The target is an M24 family metallopeptidase from Rhodobacterales.

Target sequence: MTITQDDELQGLSVIGRIVANTVHAMSRALEPGITTQELDEIGRALLDAAGAVSAPEATYDFPGATCISVNEEIAHGIPGARVIKAGDLVNIDVSASKDGFFADTGATFQVPPVK

Starting minibinder: MTVRQIRDGDDLYVIVELDADEIEEGDTVVSPGVFKRLDGEEVPLSPPQPMTVPKNADNPNGRFAVAFVYIDAAGYVAVEPFSIPKR

Structure prediction before any mutation:
């Protein structure tokens, strides 16, 4: 069955919205004291609830649903016991698929208060 | 390659469609890193991470399609086209 271009745009918009909403929700949970594992668990719960599959986990067996990099950590930060602190720069990268459509997003947030 | 840009709320979606003869499994699709404000100034934005094309029988029409979402970037437009590294 051939999927039309309108169906493709709709599917890409759906998964795009899912990953964007996931990053927005994770950014709202950023505060001093949260671990990168706890932050990743928020992302996983949102992807699961939307029926989306983490692309790094599915493709590379990445040990997390999302990539969370703190300060000078370079891309593909592995969620773990690291405790986020005030003033940290936190990059959240969410890549996922649903119904064969892929989306990728990421943004960097600074954790208040900033000095 | 077909590239479309749409806005949803405060976010910019850059939608990339690649035909089956433009990509192979394992190729990396890199999002653009150069943007203009809608007022014309070029600004570098941090792109999402590169995406590796999966082996996926569910790709419609034998094409690979991905949405790169730029958070809070609705006031920008991507200037640089995507490229696929040559082998």
């Amino acid at each position: 069955m051939t999927i039309t271009q309108d169906d493709e745009l709709q599917g890409l918009s759906v998964i795009g919205r899912i990953v964007a909403n996931t990053v927005h929700a994770m950014s709202r949970a950023l505060e001093p004291g949260i671990t990168t594992q706890e932050l990743d668990e928020i992302g996983r719960a949102l992807l699961d609830a939307a029926g989306a599959v983490s692309a790094p986990e599915a493709t590379y067996d990445f040990p997390g649903a999302t990539c969370i990099s703190v300060n000078e950590e370079i891309a593909h930060g592995i969620p773990g016991a690291r405790v986020i602190k005030a003033g940290d720069l936190v990059n959240i990268d969410v890549s996922a698929s649903k119904d064969g459509f892929f989306a990728d997003t990421g943004a960097t947030f600074q954790v208040p208060p900033v000095k | 390659m077909t590239v479309r840009q749409i806005r949803d709320g405060d976010d910019l979606y850059v939608i990339v469609e690649l035909d089956a003869d433009e990509i192979e499994e394992g190729d990396t699709v890199v999002s653009p890193g150069v943007f203009k404000r809608l007022d014309g100034e070029e600004v570098p934005l941090s792109p999402p991470q590169p995406m590796t094309v999966p082996k996926n029988a569910d790709n419609p029409n034998g094409r690979f399609a991905v949405a790169f979402v730029y958070i809070d970037a609705a006031g920008y437009v991507a200037v640089e086209p995507f490229s696929i590294p040559k082998r």

Every structure and outcome described here is a computational prediction, judged at the binding interface rather than measured.

## R63V/A65I/V66M

With R63V/A65I/V66M on the binder, predicted affinity falls relative to the starting design, our first reference. All three positions lie on binder strand 6, where Arg63 forms a salt bridge with target Glu8, Ala65 rests against target Leu12, and Val66 meets target Phe102. The variant cannot be placed reliably, and no single swap can be blamed.

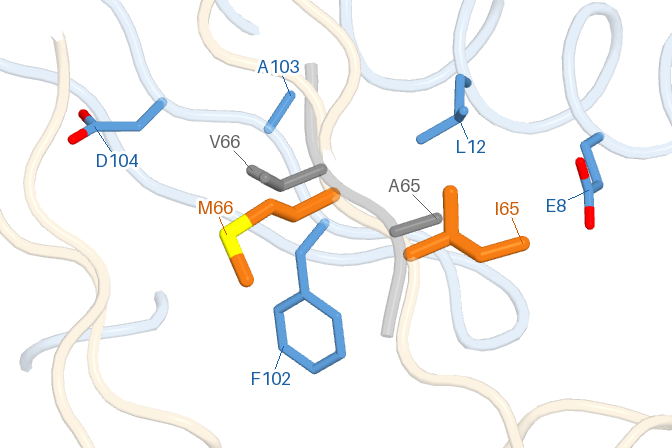
A65I/V66M near target Leu12 and Phe102, with old side chains in gray, new ones in orange and target residues in blue. In every panel, a dashed line is a polar contact in that particular model; a bond that most other predictions lack is treated as absent in the text.

## P48H/P54L

P48H/P54L makes the binder far less potent in predicted binding. In the reference, these loop prolines lean on the target, Pro48 on its Asp104 and Thr105, and Pro54 on its Phe102. The new binding mode is uncertain, but losing proline's rigid ring may loosen the loops.

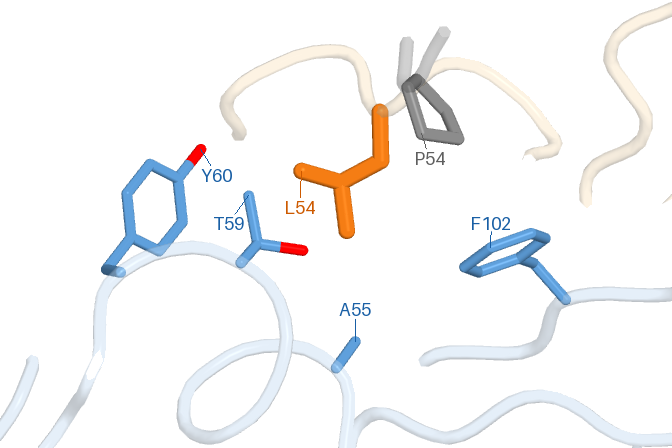
P54L beside target Ala55, Thr59, Tyr60 and Phe102.

## P60F/F64L

Let's talk about P60F/F64L. It hurts predicted binding badly. Binder Pro60, in a loop, and Phe64, on strand 6, normally lie against target Phe101 and Phe102, respectively. Reshaping both may spoil the fit to this aromatic patch, though no dependable pose emerges.

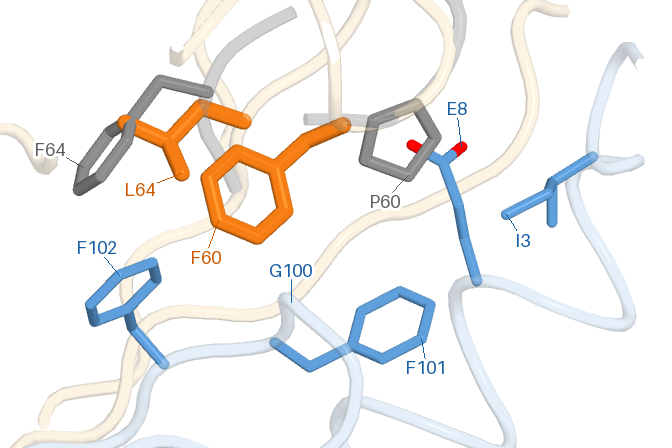
P60F/F64L overlaid on the reference pose, near target Phe101 and Phe102.

## P50T/D58E/N61M

Computed against the reference, P50T/D58E/N61M is positive for binding and becomes the new reference. Binder loop residue Asn61 had no steady partner, whereas Met61 reaches target Ile3 and Glu8. Binder Thr50 only grazes target Asp104, and binder Glu58, like the aspartate before it, skims target Gly100.

The added packing may outweigh losses elsewhere, including binder Asp11's hydrogen bond to target His24, but the swaps are not tested separately.

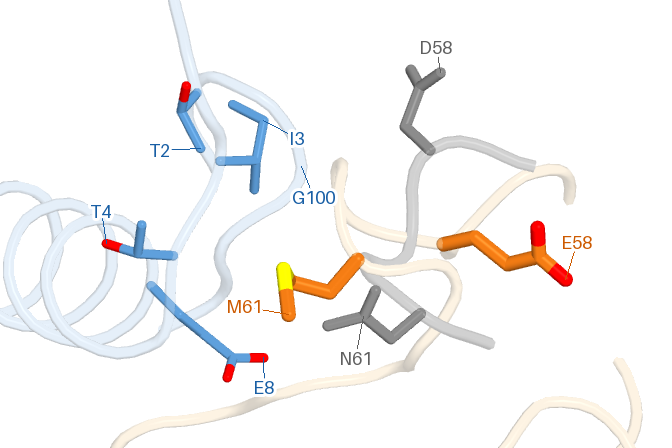
D58E/N61M with target Ile3, Glu8 and Gly100.

## D8W

With D8W, the binder is predicted to hold the target far less firmly. Asp8, on binder strand 1, pairs its negative charge with target Arg17. Bulky, neutral tryptophan cannot make that salt bridge, which may be why the variant finds no convincing pose.

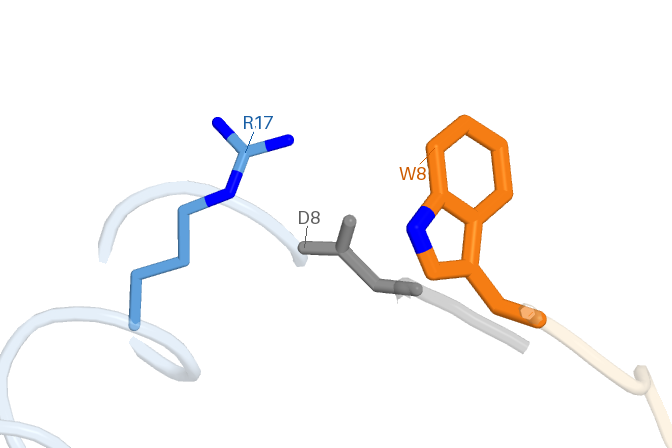
D8W overlaid on the reference pose, beside target Arg17.

## A67L

Binding-wise, the A67L variant is predicted to be severely impaired. Ala67, on binder strand 6, touches target Leu12 while its backbone hydrogen-bonds to the backbone of target Phe102 and Asp104. The variant's placement is unresolved, but such close strand pairing probably leaves little room for leucine.

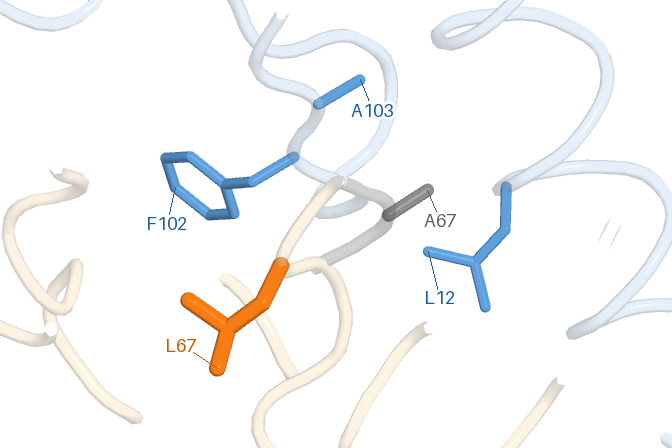
A67L overlaid on the reference pose, among target Leu12, Phe102 and Ala103.

## N59Q/F68I

N59Q/F68I lowers predicted affinity relative to the reference. Binder loop residue Asn59 hydrogen-bonds to target Glu8 and nestles against target Gly100 and Phe101, while the longer glutamine keeps no steady contact. On binder strand 6, Ile68 only brushes target Asp104, where phenylalanine packed. Binder Ala65 also loses its backbone hydrogen bond with target Phe102. Either swap could be responsible.

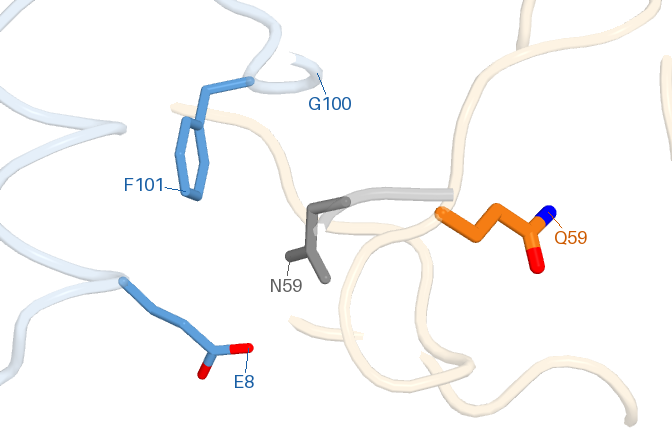
N59Q with target Glu8, Gly100 and Phe101.

## F64Y

F64Y renders the binder less potent in modelled binding. Both the old and new rings on strand 6 sit against target Phe102, so the contacts do not explain the cost of the added hydroxyl.

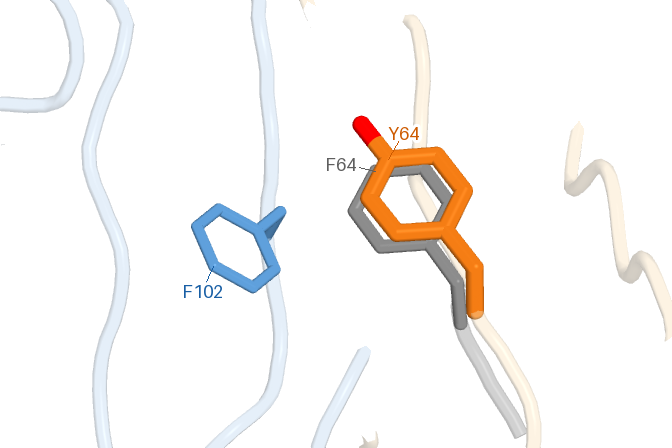
F64Y beside target Phe102.

## N59T/M61N/F64Y

Consider N59T/M61N/F64Y. It hurts predicted binding. Binder Thr59 and Asn61 both hydrogen-bond to target Glu8, but these positions give up packing against target Gly100, Phe101 and Ile3. Binder Tyr64 loses steady contact with target Phe102. Since F64Y is unfavorable alone, the loop swaps need not be at fault.

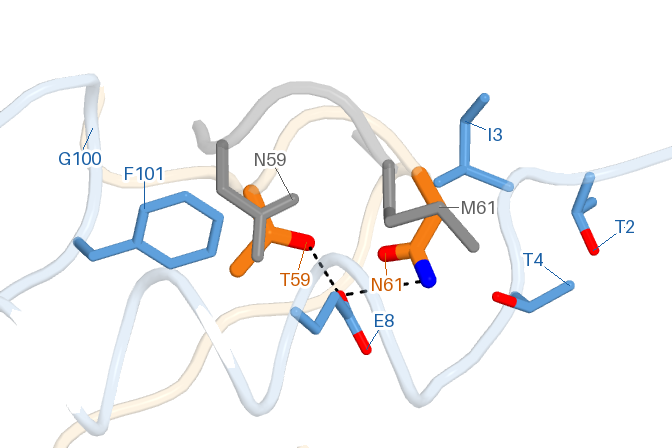
N59T/M61N near target Ile3, Glu8, Gly100 and Phe101.

## I6S/Y13I/R63E

The computed outcome of I6S/Y13I/R63E is strongly negative for binding. In the reference, binder Ile6 grazes target Leu9 and Ser13, binder Tyr13 covers target Gly16 and hydrogen-bonds to the backbone of target Arg17, and binder Arg63 pairs with target Glu8. None of the replacements keeps a steady hold on this target helix, and the binder shifts position.

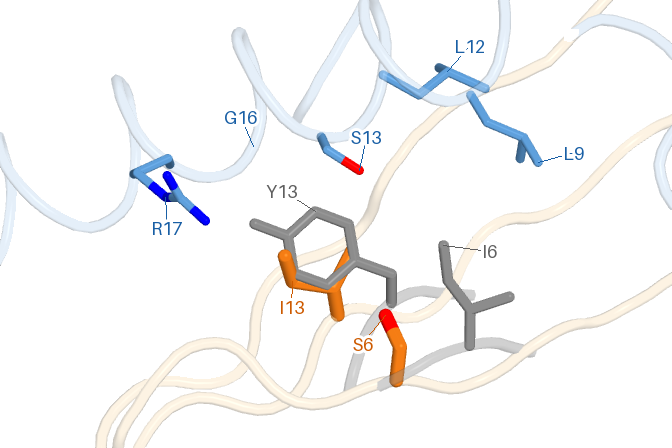
I6S/Y13I along target Leu9, Ser13, Gly16 and Arg17.

## F64Y/A67E

With F64Y/A67E, the binder is expected to grip far less firmly, and its pose is uncertain. The drop exceeds that of F64Y alone, pointing to the glutamate. Like leucine, it may overfill binder Ala67's space beside target Leu12, and it also brings charge to a hydrophobic spot.

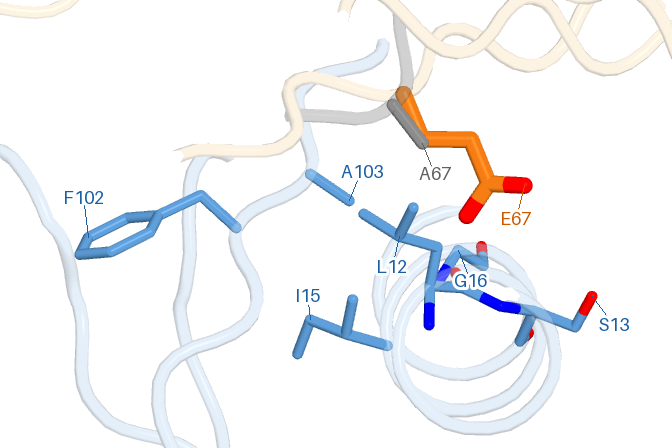
A67E overlaid on the reference pose, near target Leu12, Phe102 and Ala103.

## I15W

Predicted binding of the I15W variant is greatly impaired. Ile15, on binder strand 2, makes hydrophobic contact with target Leu12. Tryptophan's broad, rigid ring may not fit against the helix, although there is no trustworthy pose to check.

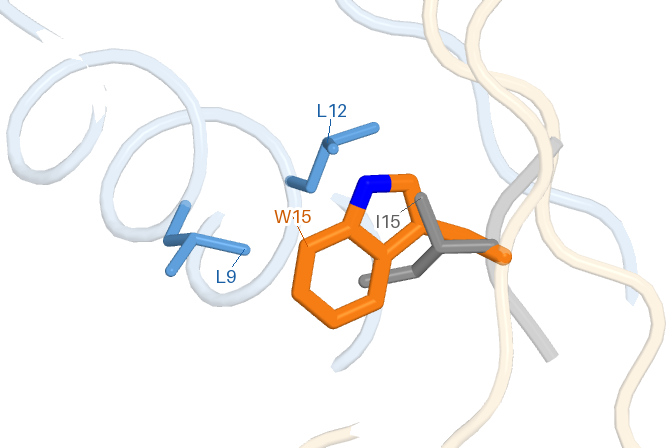
I15W overlaid on the reference pose, beside target Leu9 and Leu12.

## D11G

D11G on the binder sharply decreases predicted affinity. Asp11, on binder strand 2, makes only glancing contact with target Ala20, too little to explain the result. The variant has no clear pose, and flexible glycine may unsettle the strand.

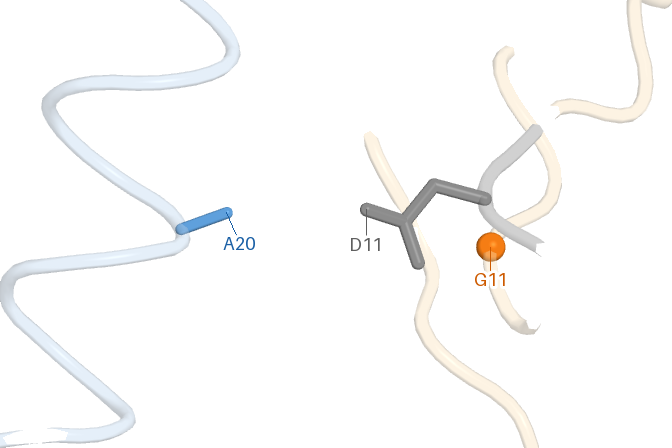
D11G overlaid on the reference pose, near target Ala20.

## R63E

R63E leaves the binder much less potent in computed binding. It replaces strand 6's salt bridge to target Glu8 with a like charge. Repulsion is a plausible cause, though the variant cannot be placed with confidence, and both earlier variants lacking binder Arg63 also lose ground.

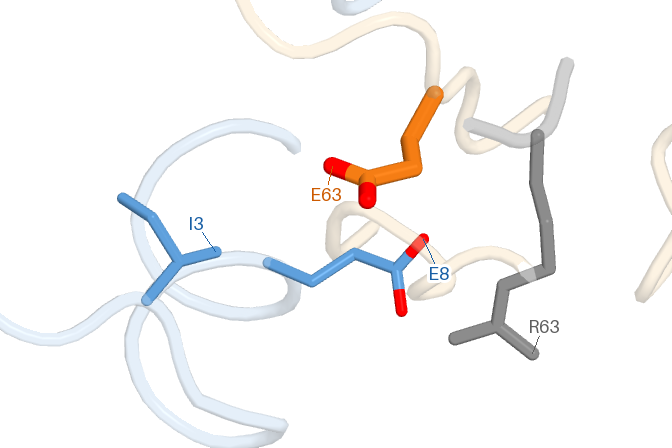
R63E overlaid on the reference pose, with target Ile3 and Glu8.

## M61N/P85E

Let's look at M61N/P85E. It helps predicted binding and becomes the reference. Binder position 61 returns to asparagine, trading methionine's packing against target Ile3 and Glu8 for a hydrogen bond to Glu8. Position 85, on binder strand 8, has no steady target contact before or after. The amide may suit its acidic neighbor, but an indirect effect of P85E is also possible.

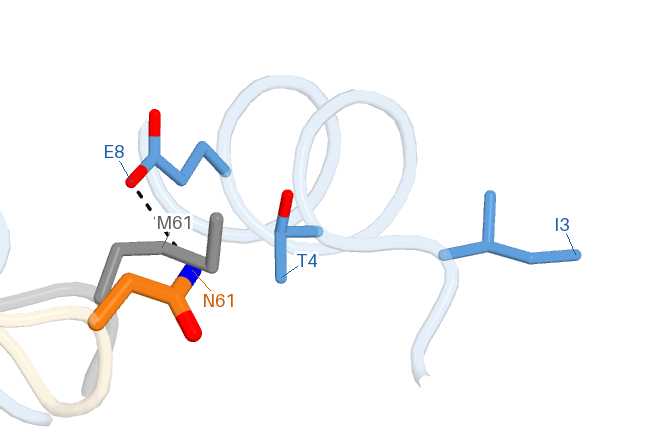
M61N with target Ile3, Thr4 and Glu8.

## Y13T/F64Q/V69N

Computed against the reference, Y13T/F64Q/V69N is heavily negative for binding. Polar side chains replace binder Tyr13 against target Gly16, binder Phe64 against target Phe102, and binder Val69 against target Gly16 and Thr105. No reliable complex emerges, probably because so much nonpolar surface disappears at once.

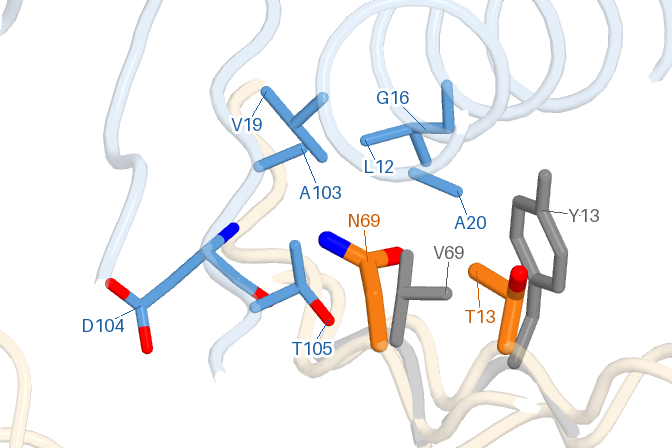
Y13T/V69N overlaid on the reference pose, near target Gly16, Asp104 and Thr105.

## I15M

With I15M, the binder is predicted to hold on about as firmly, so the reference keeps isoleucine. Methionine retains the contact with target Leu12 and extends to target Leu9 and Ser13, without a clear benefit. Its flexible chain may adapt where tryptophan cannot.

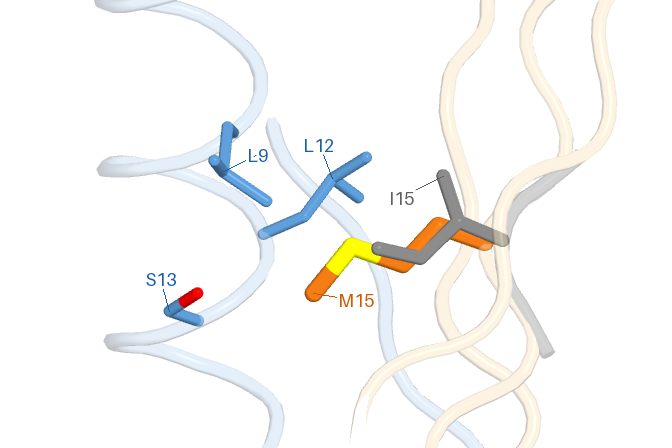
I15M beside target Leu9, Leu12 and Ser13.

## E80D

Binding-wise, E80D is essentially unchanged in the prediction, and it is not carried forward. This binder loop position keeps its negative charge and makes no lasting target contact with either side chain.

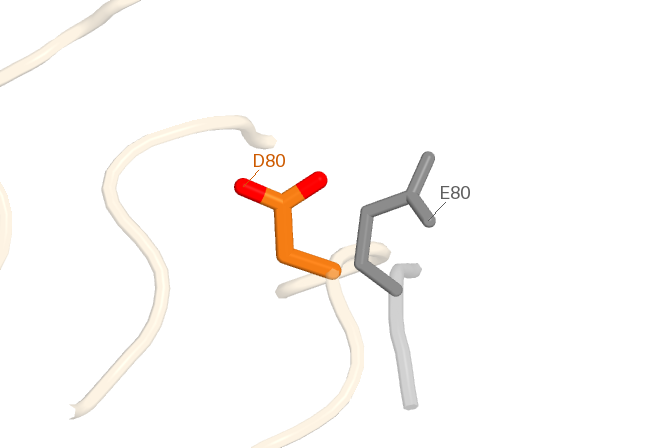
E80D, with no target residue close enough to draw.

## A20L

A20L on the binder increases predicted affinity relative to the reference, and the swap is kept. Neither side chain at this loop position steadily engages the target. Elsewhere, binder Glu17 gains packing against target Glu8, while binder Ala57 loses it against target Phe102. These contacts offer no clear explanation, so the effect may be indirect.

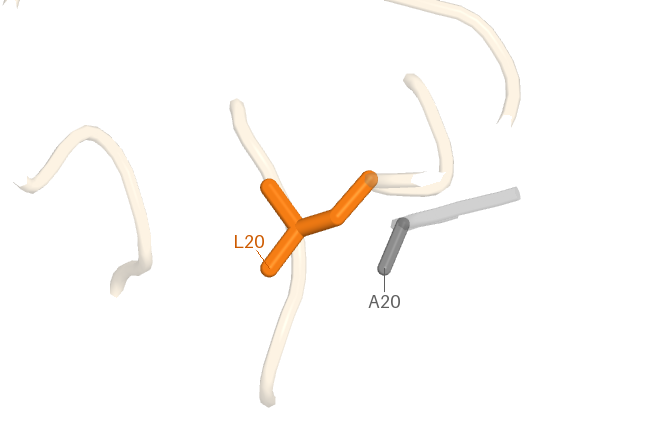
A20L, with no target residue near enough to show.

## What this target wants

The best design carries A20L/P50T/D58E/P85E. It is predicted to bind far better than the start, with a confidently modelled interface.

Final sequence: MTVRQIRDGDDLYVIVELDLDEIEEGDTVVSPGVFKRLDGEEVPLSPPQTMTVPKNAENPNGRFAVAFVYIDAAGYVAVEPFSIEKR

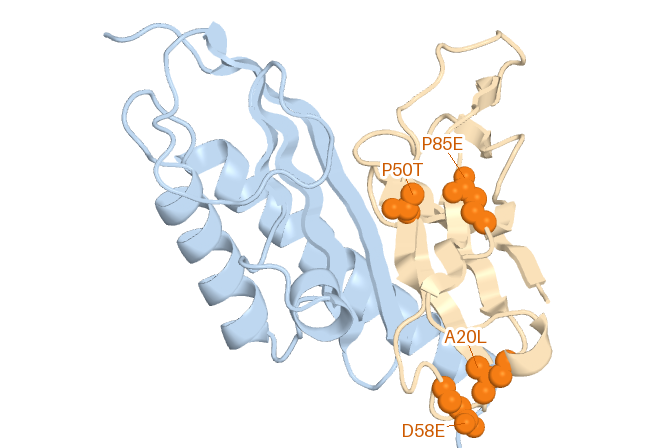
The final complex, with the target in pale blue, the binder in pale orange and side chains that differ from the start as orange spheres.

The predictions favor a binder that pairs one strand with the target's strand at Phe102 to Thr105 and covers the neighboring helix. Binder Ala65, Ala67 and Val69 supply the backbone hydrogen bonds, setting compact nonpolar side chains against target Leu12 and Gly16. Binder position 67 appears to need a small residue, while position 15 accepts isoleucine or methionine. Binder Tyr13 adds cover over target Gly16.

Around this core, the predictions favor complementary charges, with binder Asp8 facing target Arg17 and binder Arg63 facing target Glu8. At target Phe101 and Phe102, they prefer phenylalanine to tyrosine at binder position 64. Binder Pro54, Asn59 and Pro60 also seem worth keeping there, though they are changed only in combinations.

The swaps to avoid, by these predictions, are tryptophan at binder position 8 or 15, glycine at 11, an acid at 63, bulk or charge at 67, and wholesale polar replacement of the packing residues. The retained swaps all have little or no target contact, which suggests preserving the core and exploring around it.